# Editing a nanobody against a DUF1330 protein

How can a binder grip nonpolar side chains while also satisfying the exposed backbone and charges beside them? That is the problem at this site on a DUF1330 domain-containing protein from Alphaproteobacteria. Nothing here was measured: all structures and outcomes are computed predictions.

Target: MAKGYMVVHLNVTDPEQFERYREKVPATIAKYGGRYLVRGGAMETMEGDELPPRTVMLEFDSVEQAKAWYTSPEYQEIIGLRLGASTGQAQIVEGID

Starting nanobody: EVQLVESGGGLVQPGGSLRLSCAASGFTVSKARTAWFRQAPGKEREFVAESRPNLPPIYGASVVGRFTMSRDDSKNTVYLQMNSLRAEDTAVYYCAADLKIGGRYPQRYWGQGTLVTVSS

Predicted starting complex, target first:
């Protein structure tokens, strides 16, 4: 079964509120079997317009599990901390076999 | 020039309702991610609601089921319908929009806020 990936590019606008989100979100990810592959690592633009400077990549056992995490009561309770402290984009992407 | 002007705040009893408006100029609300936030005295700004393309808005956990975000594209205005109000909903409510104007990626623009007081 193909893995599911959550790919996020953010510009953090309120670092203190964002830190509260960062402290709480790992437990929600772990509950749904996710793991971090990238959590704000250094980024270099190779082509095209610059993306927001913070990248997060999560891996779940499937797209369905990634969606289950995103819509979960646990994550939805804290998503407002991220949405209030940053701008950017988030996508769920299907992996290869 | 980008402007966001909130209105509709006031004093209301617990259990009551209010509808907030956010009149936008300098951009089209249907083409931007728009959101509502609130800030109670002595507290950090709290996320309330955010629009999504072709999906229902995202709501903060403290308001889900009680507040409804909507917009009127002909008036370039975003609304927040607040029902079943509680004392803890007392705050200054802010409208926000994420816009890419002269920058490398979207930045958040804020209105001036409108005060909502829930008190008996």
């Amino acid at each position: 079964m193909a893995k599911g990936y959550m790919v996020v590019h953010l510009n953090v606008t309120d670092p203190e509120q964002f830190e509260r989100y960062r402290e709480k979100v790992p437990a929600t990810i772990a509950k749904y079997g996710g793991r971090y592959l990238v959590r704000g690592g250094a980024m270099e633009t190779m082509e095209g317009d610059e993306l927001p400077p913070r990248t997060v990549m999560l891996e779940f056992d499937s797209v369905e599990q990634a969606k289950a995490w995103y819509t979960s009561p646990e994550y939805q309770e804290i998503i407002g901390l991220r949405l209030g402290a940053s701008t950017g984009q988030a996508q769920i992407v299907e992996g290869i076999d | 020039e980008v402007q966001l002007v909130e209105s509709g705040g006031g004093l209301v009893q617990p259990g009551g309702s209010l509808r907030l408006s956010c009149a936008a100029s300098g951009f089209t609300v249907s083409k931007a991610r728009t959101a509502w936030f609130r800030q109670a005295p002595g507290k950090e700004r709290e996320f309330v609601a955010e629009s999504r393309p072709n999906l229902p808005p995202i709501y903060g956990a403290s308001v889900v089921g009680r507040f409804t975000m909507s917009r009127d594209d002909s008036k370039n205005t975003v609304y927040l319908q607040m029902n079943s109000l509680r004392a803890e909903d007392t705050a200054v409510y802010y409208c926000a929009a994420d816009l890419k104007i002269g920058g490398r990626y979207p930045q958040r623009y804020w209105g001036q806020g409108t005060l909502v007081t829930v008190s008996s």

Numbering runs sequentially along each chain, without an antibody scheme. The binder's framework residues Phe37 and Phe47 meet a target helix around Leu83, while its CDR3 loop lies along the Asn11 and Thr87 strands and reaches the loop around Pro52. Each mutant is compared with the template, the best design so far.

## R108K

Q: In the binder's CDR3, Arg108 hydrogen-bonds to target Leu83's backbone and rests on Thr87. Does R108K hold on more tightly?

A: Seemingly yes, by prediction, and it becomes the template. Lys108 bonds to the backbones of both Leu83 and Ser86 and touches Gly84. Its compact charged tip probably suits the carbonyls at this helix end.

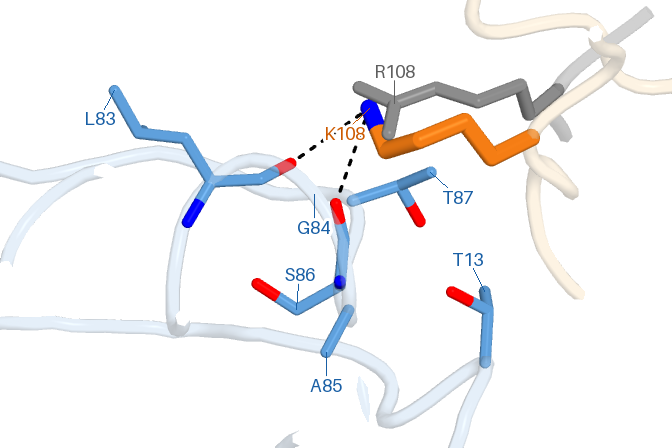
R108K near target Leu83, Ser86 and Thr87, with the old side chain gray, the new one orange and target residues blue. Each close-up shows one of several predicted models, with close polar atoms joined by dashes; some don't hold up in repeat predictions, and the text doesn't count them.

## R104Y

Q: Binder Arg104, in CDR3, forms a salt bridge with target Glu50. Does R104Y still hold on as well?

A: No, predicted binding is far weaker. The bridge goes, and Tyr104 settles against target Asn11, Leu51 and Pro52. Binder Tyr105 loses Asn11, Glu50 and Pro52 and shifts toward Thr87, suggesting that the two rings compete for one patch.

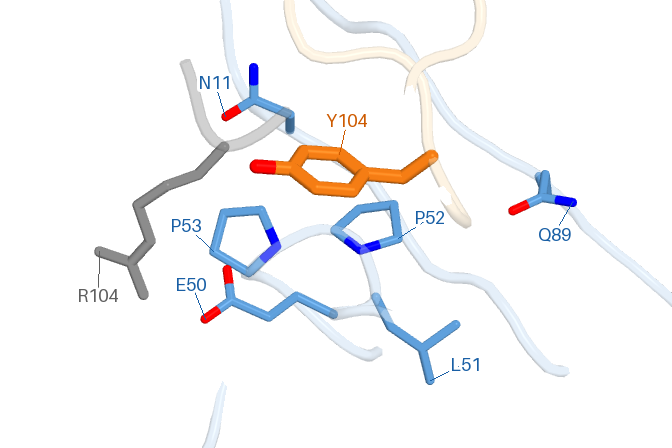
R104Y near target Asn11, Glu50 and Pro52, with the old binder overlaid on the new pose.

## D98P/Y105F/Q107L/K108R

Q: In CDR3, Asp98 touches target Thr87; Tyr105 covers Asn11, Pro52 and Pro53 and hydrogen-bonds to Glu50; Gln107 grazes the strands; and Lys108 bonds to the helix end. Which way do these edits move binding?

A: Sharply downward in the prediction, with no reliable placement of the binder. Several polar groups disappear together, so no single edit can be blamed.

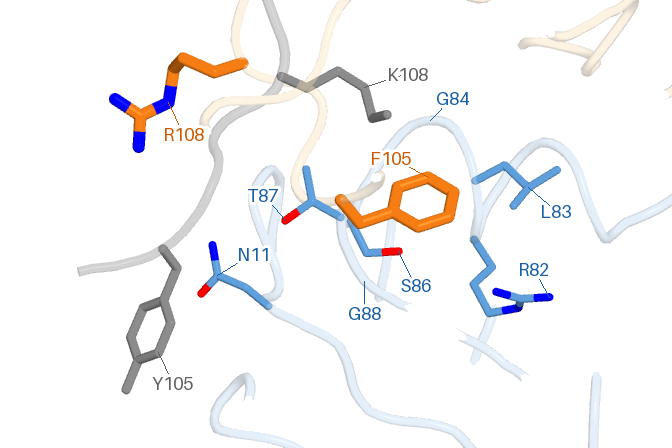
Y105F and K108R overlaid on the template's pose, near target Asn11, Leu83 and Thr87.

## Y105P

Q: Binder Tyr105 supplies both a broad ring and a hydrogen bond to the target loop. Does Y105P grip more tightly?

A: Seemingly not; its modelled grip loosens. Pro105 touches only target Asn11, and binder Arg104 loses its salt bridge. Proline probably cannot reach across this patch.

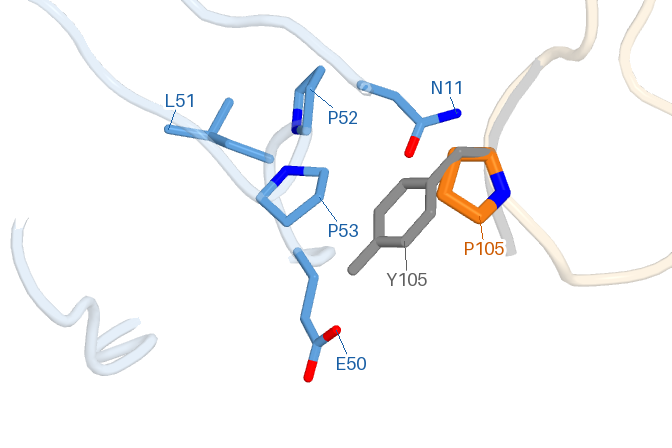
Y105P near target Asn11, Glu50 and Pro52.

## Q107H

Q: Binder Gln107 only brushes target Asn11, Thr13 and Thr87. Does Q107H hold on as well?

A: No, it is predicted to hold much less well. His107 still brushes Asn11 and Thr13, but binder Lys108 loses its bond to Ser86. The edit may disturb that neighbour, though this hardly explains so large a drop.

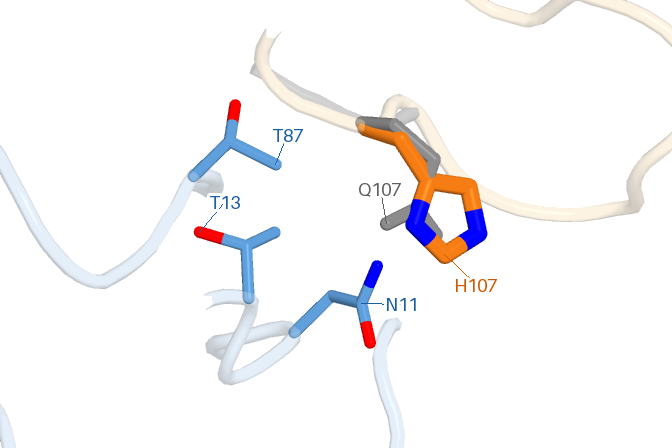
Q107H near target Asn11, Thr13 and Thr87.

## Y105V

Q: Binder Tyr105 spans target Asn11, Pro52 and Pro53 and bonds to Glu50. In what direction, if any, does Y105V move binding?

A: Downward, as computed. Val105 keeps Asn11 and Pro52 but gives up Pro53 and the hydrogen bond. Valine seems too short to replace them.

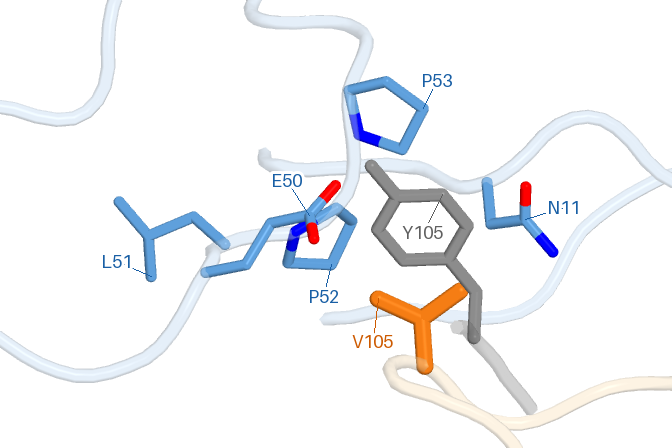
Y105V near target Asn11, Pro52 and Pro53.

## Q107R

Q: Binder Gln107 sits lightly against the target strands. Does Q107R hold more tightly?

A: Seemingly not; the predicted hold weakens. Arg107 merely grazes target Thr87, and binder Trp110 loses contact with Gly84. The added charge finds no partner, which may contribute.

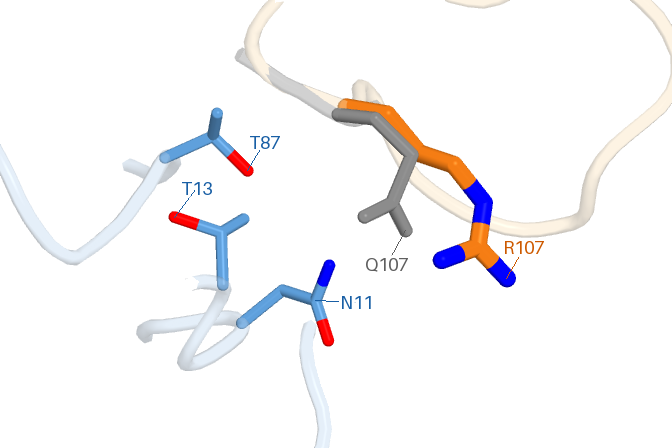
Q107R near target Asn11, Thr13 and Thr87.

## P106R

Q: In CDR3, Pro106 lies against target Thr87, and its backbone hydrogen-bonds to Asn11 and Thr87. Does P106R hold on as well?

A: No, expected binding falls steeply, and no dependable pose emerges. A long, charged side chain may not fit where the backbone approaches the target so closely.

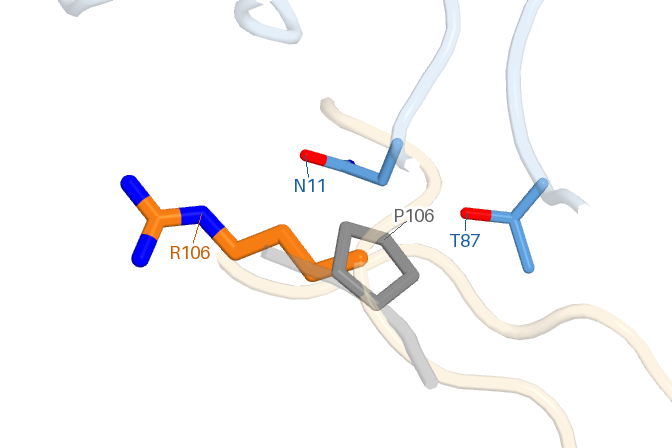
P106R near target Asn11 and Thr87.

## P106T

Q: Binder Pro106 links target Asn11 and Thr87 through its backbone. Which way does P106T move binding?

A: Far downward, by prediction. Thr106 keeps the bond to Asn11 but loses both bonding and packing with Thr87. Branching next to the backbone may be awkward here.

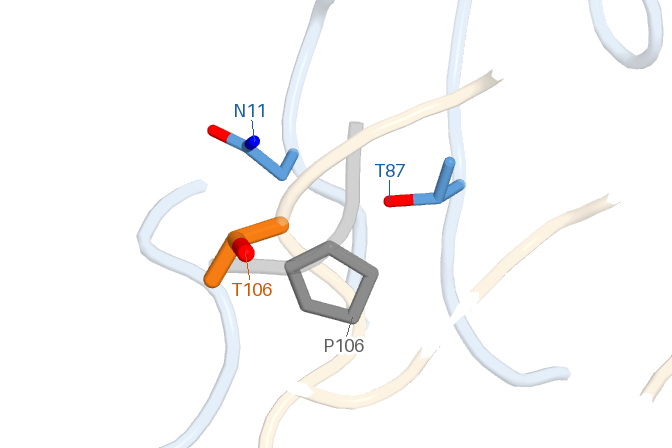
P106T near target Asn11 and Thr87.

## P106N

Q: Binder Pro106 also rests its ring on target Thr87. Does P106N grip more tightly?

A: Seemingly not; its computed grip stays similar, and the template stands. Asn106 preserves both backbone bonds and the packing, so the ring itself appears dispensable.

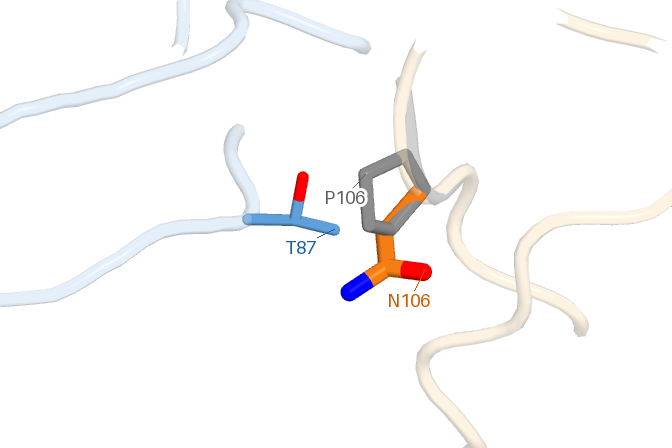
P106N beside target Thr87.

## I58M/L99V/R104Y/Y105I

Q: The template's Ile58 (CDR2) and Leu99 (CDR3) make no lasting target contact, while Arg104 and Tyr105 both engage target Glu50. Does this mutant hold on as well?

A: Yes, and even better in the prediction; it becomes the template. Ile105 packs against target Asn11, Leu51 and Pro52, and Tyr104 against Asp49. Met58 skims Tyr70 and Leu83, while Val99 makes no steady contact.

R104Y fares badly alone, but here it no longer takes its neighbour's patch. The pairing may matter, although no edit's share is isolated.

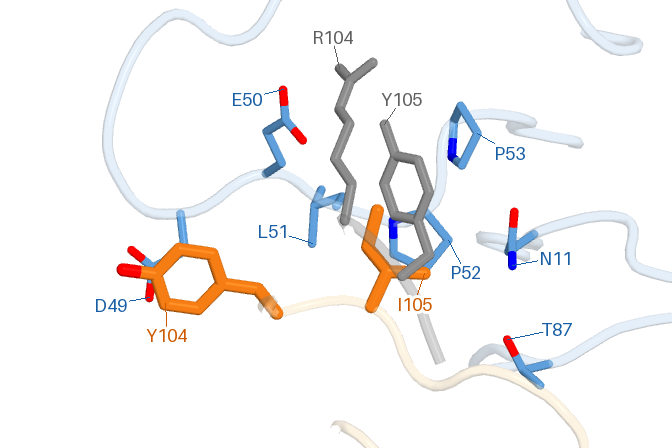
Y105I and R104Y near target Asn11, Asp49, Leu51 and Pro52.

## P106A

Q: In this template, binder Pro106 touches target Thr87 and bonds to it through the backbone. Which way, if any, does P106A move binding?

A: Predicted binding stays about level, so proline remains. Ala106 keeps those contacts and adds a backbone bond to Asn11. Backbone placement again seems to matter more than the ring.

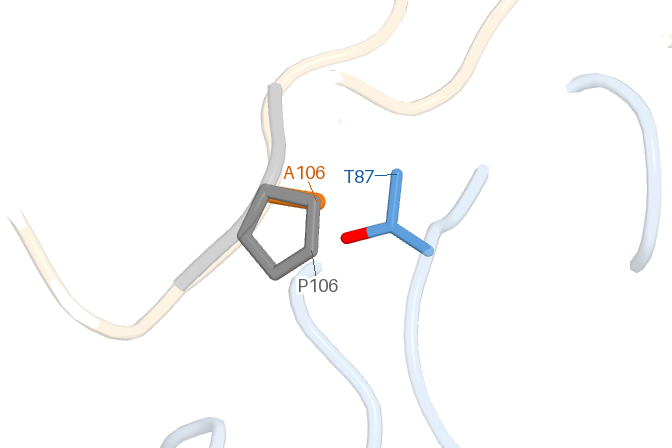
P106A beside target Thr87.

## D98V/Y104E/P106T/Q107D

Q: Binder Asp98 and Pro106 contact target Thr87, Tyr104 lies on Asp49, and Gln107 grazes the strands. Does this mutant hold more tightly?

A: Seemingly not; its modelled grip is far looser. Val98 and Asp107 keep similar contacts, but Glu104 puts negative charge near target Asp49, and binder Lys108 loses its Ser86 bond. Thr106, unfavorable alone in the previous template, makes both backbone bonds here. Repulsion is plausible, but the causes cannot be separated.

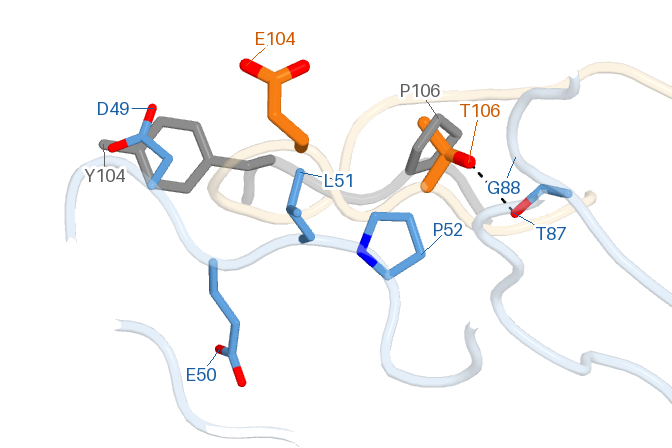
P106T and Y104E near target Asp49, Glu50 and Thr87.

## Y104P

Q: Binder Tyr104 rests against target Asp49. Does Y104P still hold on as well?

A: Yes, about as well by prediction, and the template is unchanged. Pro104 also touches Asp49, suggesting that this contact needs no aromatic ring.

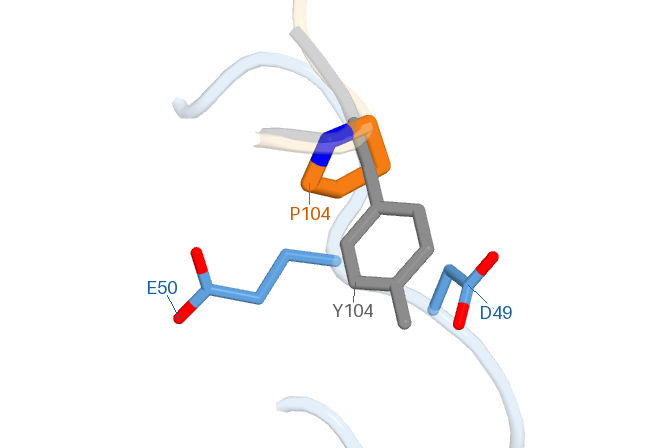
Y104P near target Asp49 and Glu50.

## R33E

Q: In CDR1, Arg33 hydrogen-bonds to the backbone of target Gly88. Which way does R33E move binding?

A: Steeply downward, as modelled. The binder adopts a different pose, with Glu33 forming salt bridges to target Arg22, Arg39 and Arg54. Reversing the charge apparently disfavors the original arrangement, and the new bridges do not compensate.

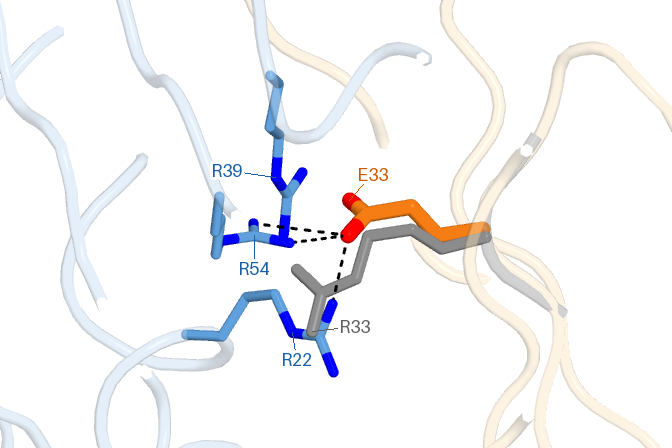
R33E near target Arg22, Arg39 and Arg54, with the old binder overlaid on the new pose.

## E50I

Q: The binder's own Glu50, in CDR2, makes only glancing contact with target Leu83. Does E50I grip more tightly?

A: Seemingly yes, in the prediction, and it becomes the template. Ile50 packs against Leu83, probably a better partner for leucine than a carboxylate. Binder Phe47 and Met58 now pack against target Gly80 and Tyr70 respectively, and Tyr104 hydrogen-bonds to Asp49. Binder Arg33 loses its Gly88 bond, which therefore seems dispensable.

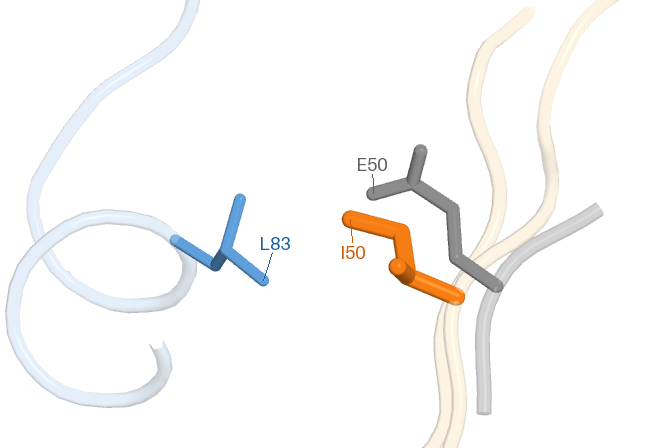
E50I beside target Leu83.

## Y104V

Q: Binder Tyr104 now both touches and hydrogen-bonds to target Asp49. Does Y104V hold on as well?

A: Yes, computed binding is about equal, and tyrosine stays. Val104 keeps the packing without the hydrogen bond, so that bond probably adds little.

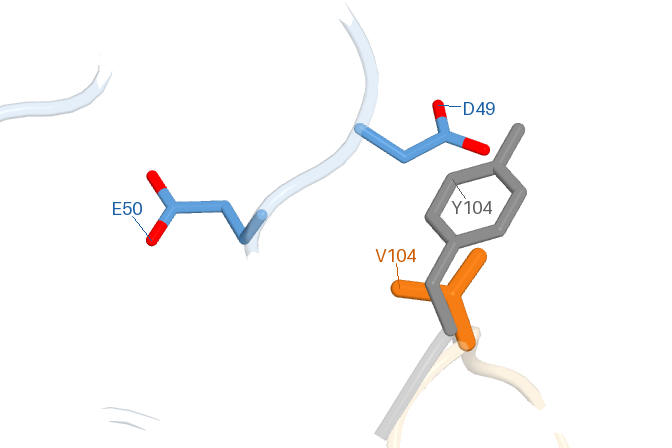
Y104V near target Asp49 and Glu50.

## What the target wants

The best design carries E50I/I58M/L99V/R104Y/Y105I/R108K and is predicted to bind far better than the start, with a confidently modelled interface.

Final nanobody: EVQLVESGGGLVQPGGSLRLSCAASGFTVSKARTAWFRQAPGKEREFVAISRPNLPPMYGASVVGRFTMSRDDSKNTVYLQMNSLRAEDTAVYYCAADVKIGGYIPQKYWGQGTLVTVSS

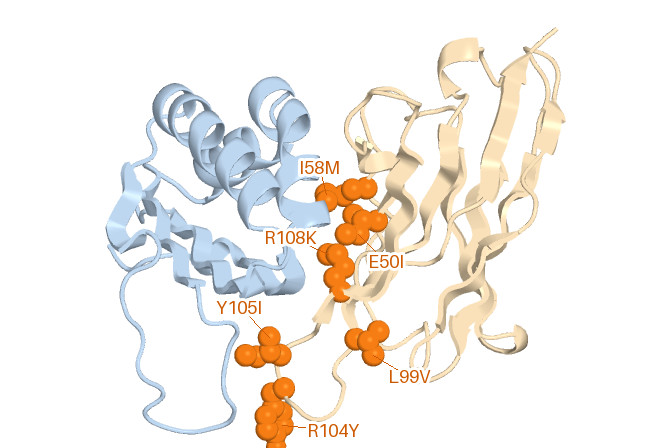
The final complex, with the target pale blue, the binder pale orange and side chains that differ from the start as orange spheres.

The predictions favor nonpolar cover for target Leu83, supplied by binder Phe37, Phe47 and Ile50, and lysine at binder 108 to meet the backbone of Leu83 and Ser86. Binder Glu44 retains a salt bridge to target Arg20, though its value is untested.

Along the strands, they favor a residue at binder 106 whose backbone can bond to target Asn11 and Thr87: proline, alanine or asparagine. Binder 105 appears to need enough reach to cover the patch around target Pro52, as tyrosine or, in combination, isoleucine does. Beside Ile105, position 104 accepts tyrosine, proline or valine.

In the binder, the predictions disfavor adjacent tyrosines at 104 and 105, proline or valine at 105, arginine or threonine at 106, histidine or arginine replacing Gln107, and glutamate replacing Arg33. Less certainly, they argue against negative charge facing target Asp49.